Mutating a minibinder against a pentapeptide repeat protein

The target was a pentapeptide repeat-containing protein from Microcystis aeruginosa, possibly just one domain of it.

Target sequence: MANLTGAILINANFASVKLVGAKLVNADFTGVKIRDALNFSSADLTGAKFIDADVSMCDFRGANLTNVDFRGASLSGANLSSANTTGADFRGAHLENTIMPDGSRHE

Starting binder sequence: SEEDEEYSPEDEDEFVDDVNEVADELLEDIKSEKLRERIKEIVKDGLKEYLEEGGRITKSNMVAPVATAIVKAIEAIKEEEEQ

In silico complex, binder last:
């Protein structure tokens, strides 16, 4: 009997992980490659690290991004509307088509 | 307070139970039971190793390390399946 469960595993995506409003203070996502956009909306990511992470197309709407380290991260197409980015470090980050905290699109 | 008490490697049963409880909540919407169990196994093993290497996890700050481990587990599973 064929095991079809393996095929379902291949199609798993990050969007099904419940991170909306999650308490992720000081979480370390350094270097992660998030291929299926994650929903971090309203999450508390104070002090989190996304150094060299690929968080393209991720949803950070209304998130607390205070002091987050985004150095070298890809935020292309990510949505930061209403996020608090006080003290966040974007040096070397890729911000093409990123929706910034004020709702404007970068570039 | 007792809520901020750090887990130690010797507290394996309590740690594993608490990790699984947090992971079940974060993975609630993943429909495949087999996938949820595989993720939890990888998460459990990874966080146990982290504690053994001197990592710090507390009951009040467990969601962050569990969530991080889940993301990394899914990344690893997808890479393995794509070979």
């Amino acid at each position: 009997m064929a095991n079809l469960t393996g095929a379902i595993l291949i199609n798993a995506n990050f969007a099904s992980v419940k991170l909306v409003g999650a308490k992720l203070v000081n979480a370390d996502f350094t270097g992660v490659k998030i291929r299926d956009a994650l929903n971090f909306s309203s999450a508390d990511l104070t002090g989190a690290k996304f150094i060299d992470a690929d968080v393209s197309m991720c949803d950070f709407r209304g998130a607390n991004l205070t002091n987050v380290d985004f150095r070298g991260a890809s935020l292309s197409g990510a949505n930061l509307s209403s996020a608090n980015t006080t003290g966040a470090d974007f040096r070397g980050a890729h911000l093409e088509n990123t929706i910034m905290p004020d709702g404007s699109r970068h570039e | 307070s007792e809520e901020d008490e750090e887990y130690s490697p010797e507290d394996e049963d309590e740690f594993v139970d608490d990790v699984n409880e947090v992971a079940d909540e974060l993975l609630e919407d993943i429909k495949s039971e087999k996938l949820r169990e595989r993720i939890k196994e990888i998460v459990k093993d990874g966080l146990k190793e982290y504690l053994e290497e001197g990592g710090r996890i507390t009951k009040s700050n467990m969601v962050a390390p569990v969530a991080t481990a889940i993301v990394k587990a899914i990344e690893a599973i997808k890479e393995e399946e794509e070979q």

Every structure and effect on binding here came from a computer model, so each is a plausible guess and none is a measurement.

We began with L26V, I74Y and E81W in the binder. L26, in helix 1, made a backbone-to-backbone hydrogen bond with target K18, while I74 and E81, in helix 3, lay against target F14 and I10, respectively. The mutant was predicted to bind more weakly, so the starting design stayed as the parent, our best so far. V26 kept the backbone bond, Y74 added a hydrogen bond to target D36, and W81 moved to target G6 and L9. Binder I70 lost target V17, perhaps because the bulkier rings shifted helix 3.

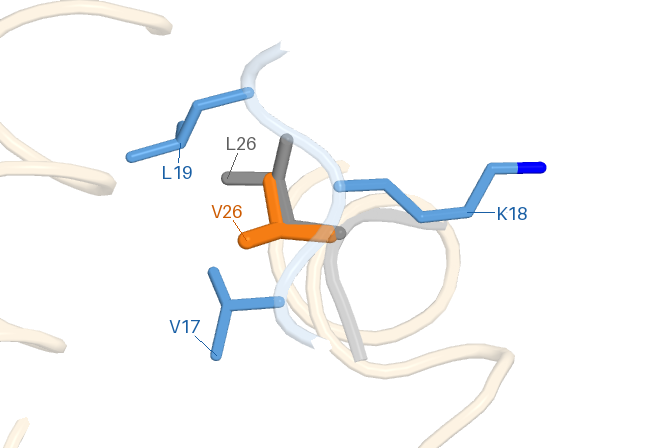
L26V near target V17, K18 and L19, with the old side chain gray, the new one orange and target residues blue. In every panel, a dashed line is a polar contact in that particular model; the text follows the consensus of the predictions, so the two can differ.

Next came A64D and E81D, both in helix 3, where A64 nestled against target L24 and A27 and E81 touched target I10. This pair was predicted to be deleterious. D64 touched target K23 instead, D81 moved to target G6 and L9, and binder V71 lost target V32. A charged group probably suited the nonpolar spot at 64 poorly.

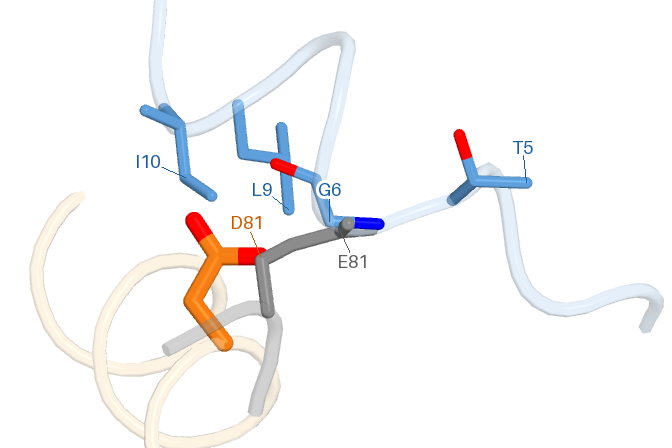
E81D beside target T5, G6, L9 and I10.

R38K changed a helix 2 residue with no lasting target contact, and T68A changed a helix 3 residue that only grazed target A27, D28 and F29. The mutant was superior by the score and became the parent. K38 still made no steady contact, but A68 settled against target F29. Removing threonine's branch and hydroxyl may have let the helix approach the ring, though the two mutations were never separated.

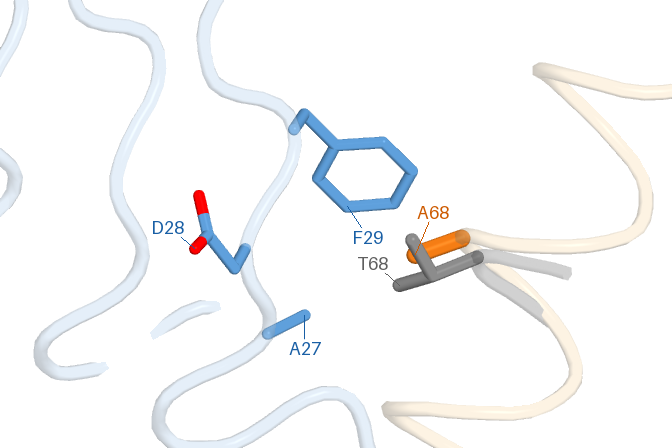
T68A beside target A27, D28 and F29.

We then tried L26D, L27H and D29R, at the end of helix 1 and in the following loop. L26 held the backbone bond to target K18, L27 brushed target V17, and D29 lay against target K18. The combination was predicted to be strongly deleterious, and the model could not place the binder with confidence. Losing the leucines may have loosened this corner, and arginine would tend to repel the target's lysine.

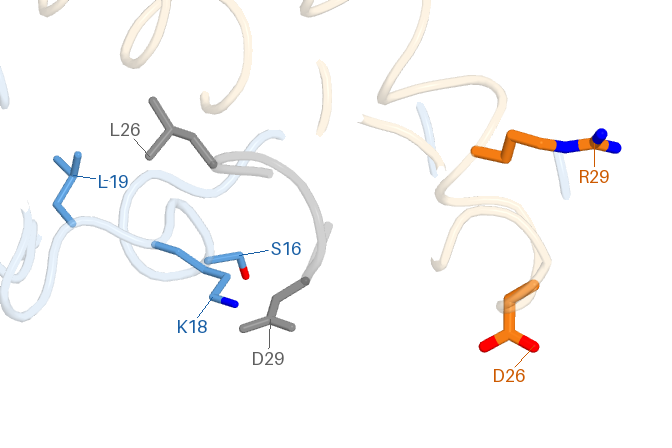
L26D and D29R near target S16, K18 and L19, with the mutant laid onto the parent's pose.

Another mutant combined L35I, in helix 2, with A68M and E81L. In the parent, L35 touched target A12, A68 touched target F29, and E81 just reached target L9. It was expected to be a much weaker binder. I35 now met target I8, L9 and F14, M68 stayed on target F29, and L81 met target T5, G6 and L9, but binder K78 lost its hydrogen bond to the backbone of target A12. Methionine may have been too long for the space at 68.

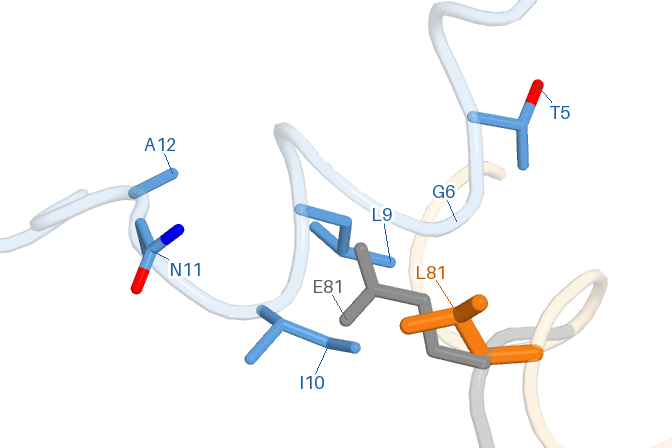
E81L beside target T5, G6, L9 and I10.

K78T and E81R altered the far end of helix 3. K78 had bonded to the backbone of target A12, rested on target F14 and formed a salt bridge with target D36, while E81 skimmed target L9. By the score, the mutant was inferior. R81 leaned on target L9, but T78 only brushed target F14 and R35. Threonine presumably lacked the reach and charge for lysine's several jobs.

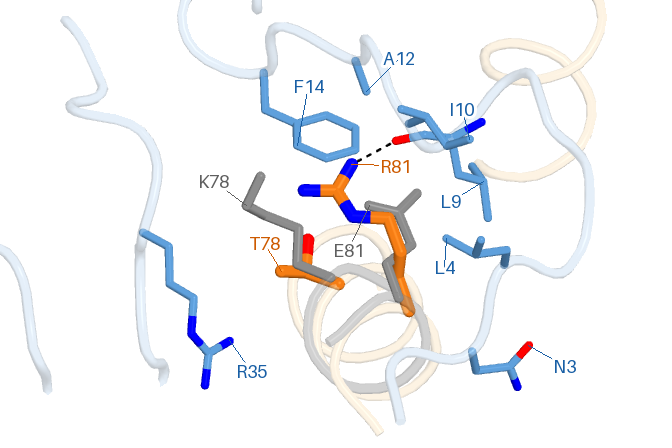
K78T and E81R near target L9, I10, A12, F14 and R35.

With A64I and K72Q, we changed the helix 3 alanine lying against target L24 and A27 and the lysine lying against target V32. The predicted effect was severely deleterious, with no reliable bound arrangement. Isoleucine may have been too bulky at 64, which, together with the aspartate result, suggested a need for something small and nonpolar. The loss of K72 could also have mattered.

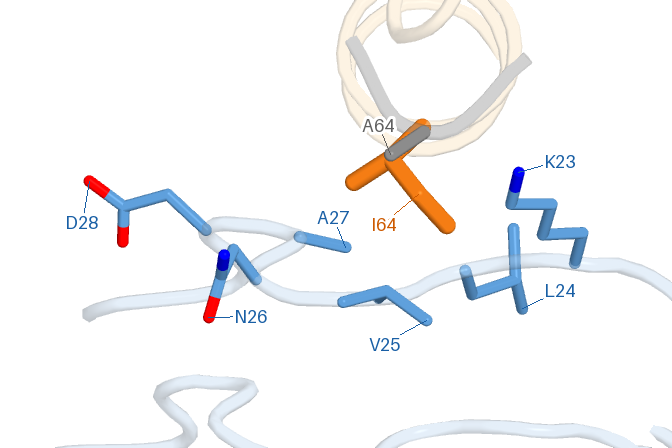
A64I near target L24, V25 and A27, with the mutant superimposed on the parent's pose.

V63T and A68K also fell in helix 3, where V63 lightly touched target K23 and L24 and A68 sat on target F29. This mutant was far inferior by the score. T63 remained marginal. K68 kept target F29 and bonded to the backbone of target D28, but binder K78 again lost its bond to target A12. As with methionine, a long side chain at 68 may have displaced the helix.

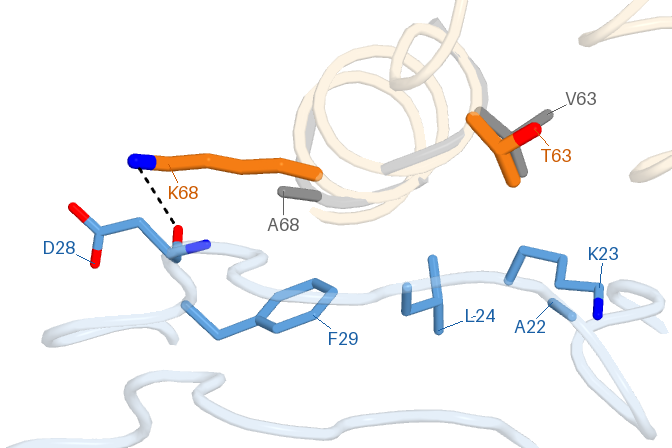
A68K and V63T near target K23, L24, D28 and F29.

We next paired E25Y, at a helix 1 position that grazed target K18, with K78N, at the lysine engaging target A12, F14 and D36. The mutant was expected to bind far more weakly. Y25 gained a firmer contact with target K18, but N78 made neither the hydrogen bond nor the salt bridge. Once again, a shorter, neutral residue seemed unable to replace this lysine.

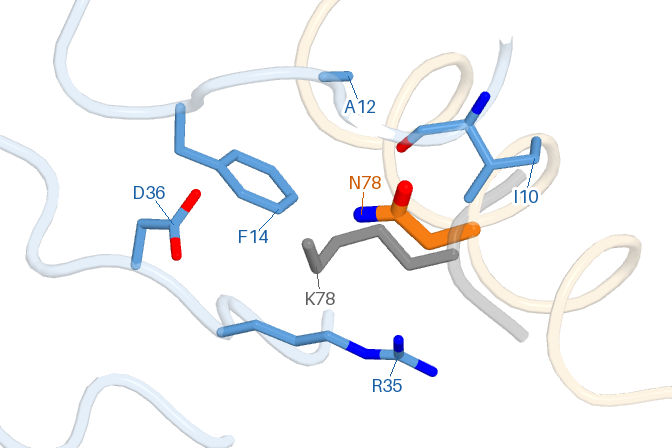
K78N beside target A12, F14, R35 and D36.

E25Q and L26F changed neighbors in helix 1, one skimming target K18 and the other bonded to its backbone. Together they were predicted to be highly deleterious. Q25 still hardly touched the target, while F26 kept the backbone bond and added target L19 and A22. Elsewhere, binder I70 lost target V17 and binder K78 lost its bond to target A12. Accommodating the ring may have disturbed helix 3.

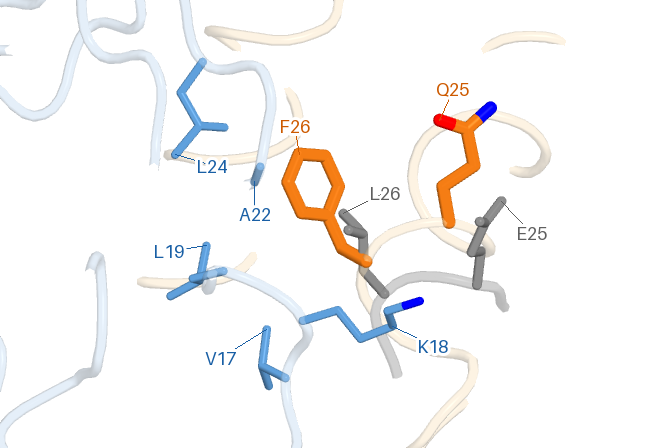
L26F and E25Q near target K18, L19 and A22.

Then came V63E, V71L and E75N, along helix 3. V63 had brushed target K23 and L24, and V71 had lain on target F29, V32 and I34. E75 had touched target V32 and K33 and bonded to the latter's backbone. The set was predicted to be beneficial, and all three mutations passed into the new parent. E63 touched target A22 and bonded to the backbone of target K23, L71 extended valine's contacts to target L38, and N75 preserved glutamate's. Better filling of the hydrophobic patch and the new hydrogen bond were both plausible causes, but neither was tested alone.

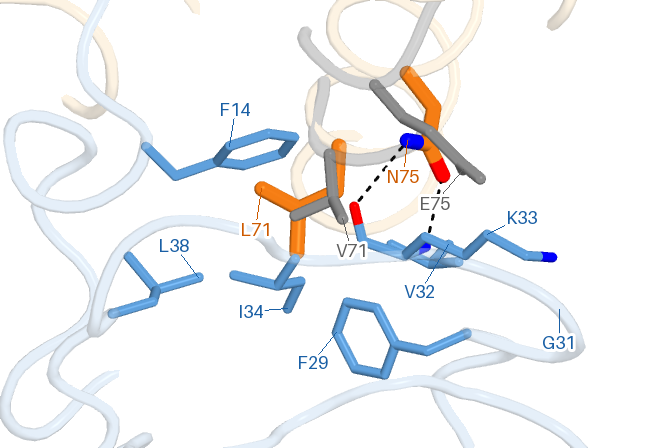
V71L and E75N near target F29, V32, K33, I34 and L38.

N75R and E81V replaced the asparagine bonded to the backbone of target K33 and the glutamate now resting on target I10. We obtained a mutant expected to be a far weaker binder. R75 bonded to the backbone of target G31 instead, V81 moved to target T5 and L9, and binder E82 lost its salt bridge with target R35. Unlike glutamate or asparagine, arginine has no side-chain hydrogen bond acceptor, and its charge may have been unwelcome beside target K33.

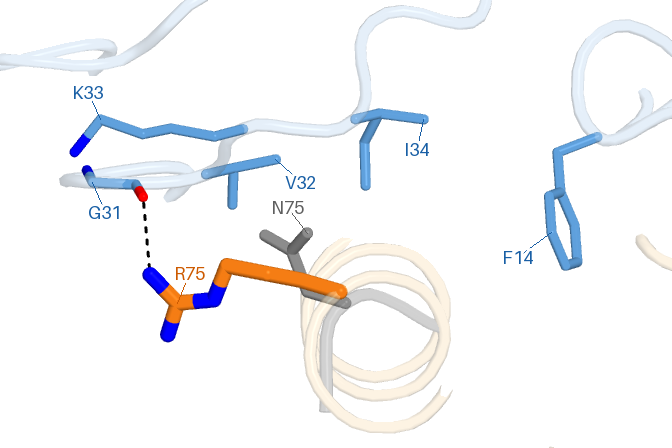
N75R beside target G31, V32 and K33.

We also tested L27F, D29E and A67S. L27 grazed target V17, the loop residue D29 touched target S16 and K18, and A67, in helix 3, grazed target L19, L24 and F29. The score rated this mutant as greatly inferior. F27 and S67 made only glancing contacts, E29 kept target S16 but lost K18, and binder E81 lost target I10. A hydroxyl facing nonpolar residues may have been costly, though the contacts did not clearly explain so large a drop.

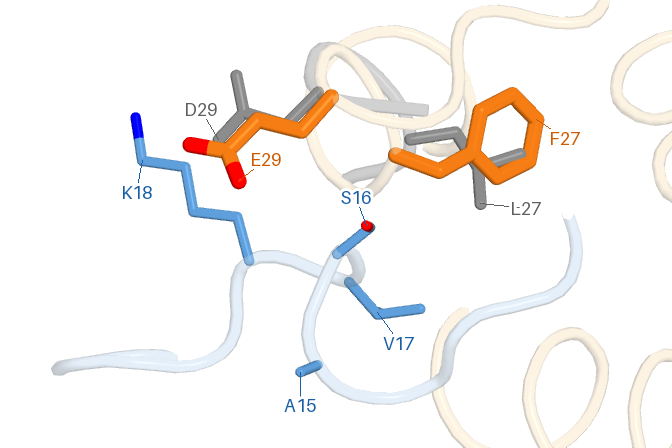
D29E and L27F near target S16, V17 and K18.

N61Q, A68E and E81G followed. N61, in the loop before helix 3, brushed target K23 and V25, while A68 and E81 lay on target F29 and I10, respectively. These mutations were predicted to be deleterious. Q61 had no persistent contact, and G81 scarcely reached target I10. E68 bonded to the backbone of target D28 but left F29, probably a poor trade that also put like charges together.

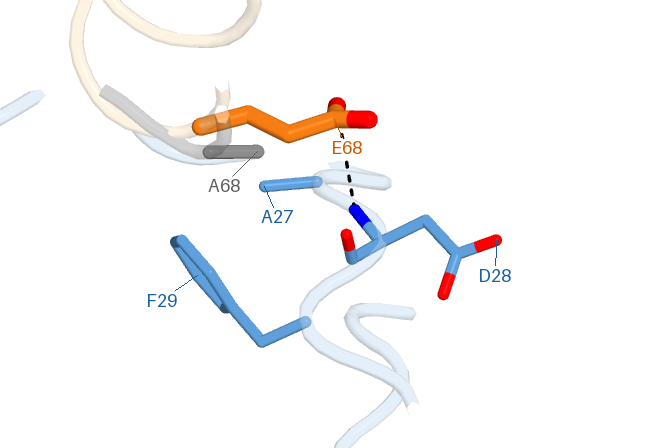
A68E beside target A27, D28 and F29.

L26E, K34G and K72N touched all three helices. L26 made the backbone bond to target K18, K34 had no steady contact, and K72 lay on target V32 and bonded to the backbone of target D28. The mutant was expected to be a much weaker binder, and no trustworthy complex emerged. Glycine could have destabilized helix 2, glutamate could have disrupted leucine's packing, and asparagine may have been too short to replace K72.

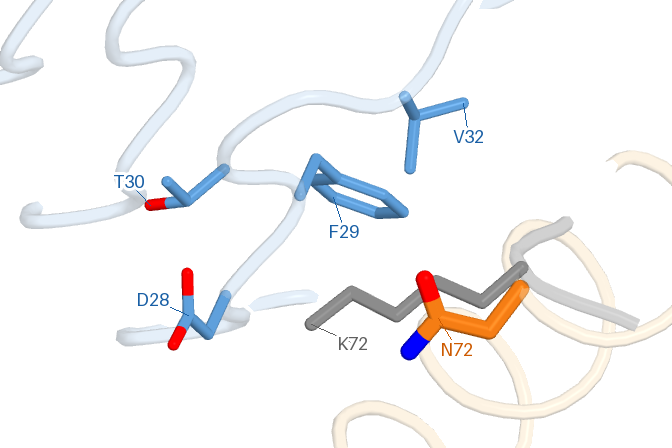
K72N near target D28, F29 and V32, with the mutant laid onto the parent's pose.

L71N, I74K and E81K all lay in helix 3. L71 covered target F29, V32, I34 and L38, I74 rested on target F14, and E81 on target I10. The changes were predicted to be severely deleterious, leaving the binder's placement uncertain. Polar and charged groups most likely could not substitute for greasy side chains on this hydrophobic surface.

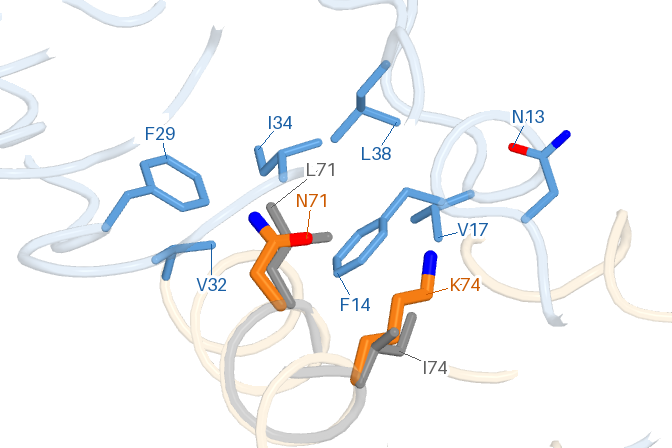
L71N and I74K near target F14, F29, V32, I34 and L38, with the mutant superimposed on the parent's pose.

I30M changed a loop residue that skimmed target S16 and V17, and K48V changed a helix 2 residue with no lasting target contact. This mutant was expected to be a stronger binder, and both mutations were kept. M30 settled against target S16, while binder L71 gained target V17 and binder N75 lost target V32. Flexible methionine may have fitted the edge of the interface better. V48 made no steady contact, so any contribution from it was presumably indirect.

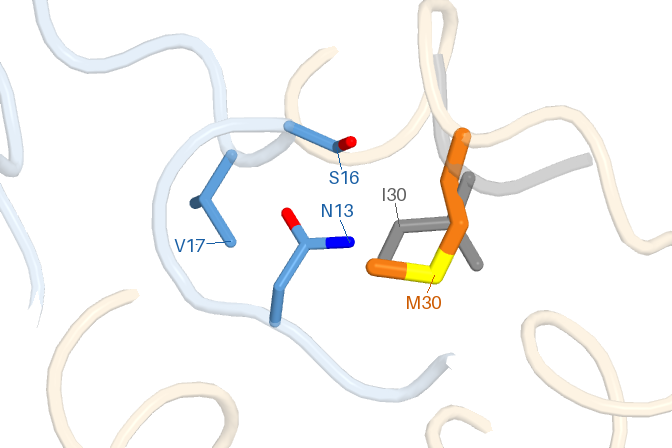
I30M beside target N13, S16 and V17.

That mutant was the best overall. It carried I30M, R38K, K48V, V63E, T68A, V71L and E75N, had a confidently predicted interface, and was far superior to the starting design by the score.

Final binder sequence: SEEDEEYSPEDEDEFVDDVNEVADELLEDMKSEKLREKIKEIVKDGLVEYLEEGGRITKSNMEAPVAAAILKAINAIKEEEEQ

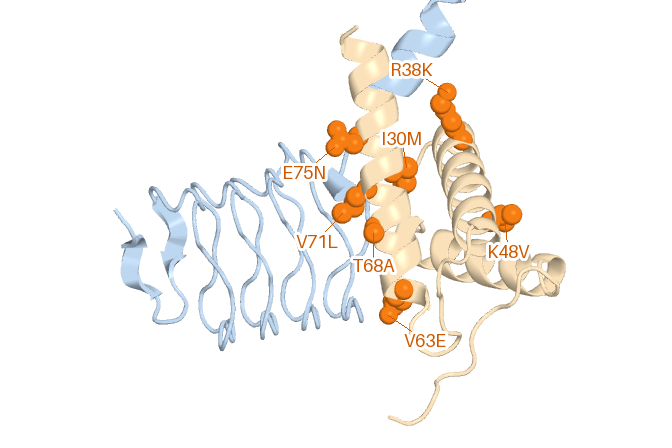
The final complex, with the target pale blue, the binder pale orange and side chains that differ from the start as orange spheres.

So what did this target want? The predictions favored a binder whose helix 3 covered its hydrophobic surface, with leucine at 71 against target F14, V17, F29 and L38, flanked by isoleucines at 70 and 74. They favored small alanines at 64, against target L24 and A27, and at 68, against target F29. Around this center, they favored polar side chains able to reach the target's backbone: binder N61 to target V25, E63 to K23, K72 to D28, N75 to K33, K78 to A12 and E81 to I10. At the edge, binder L26, E28 and D29 held target K18, with an acid at 28 supplying a salt bridge, while binder M30 met target S16.

Because mutations always came in groups, the warnings were inferences. The predictions argued against bulk or charge at 64 and 68, polar residues at 71, shorter neutral replacements for the lysines at 72 and 78, and arginine at 75. Every mutant that replaced L26 or E81 also fell behind its parent. Added contacts often accompanied weaker predicted binding, so the model seemed to favor those that left the rest of the interface well seated.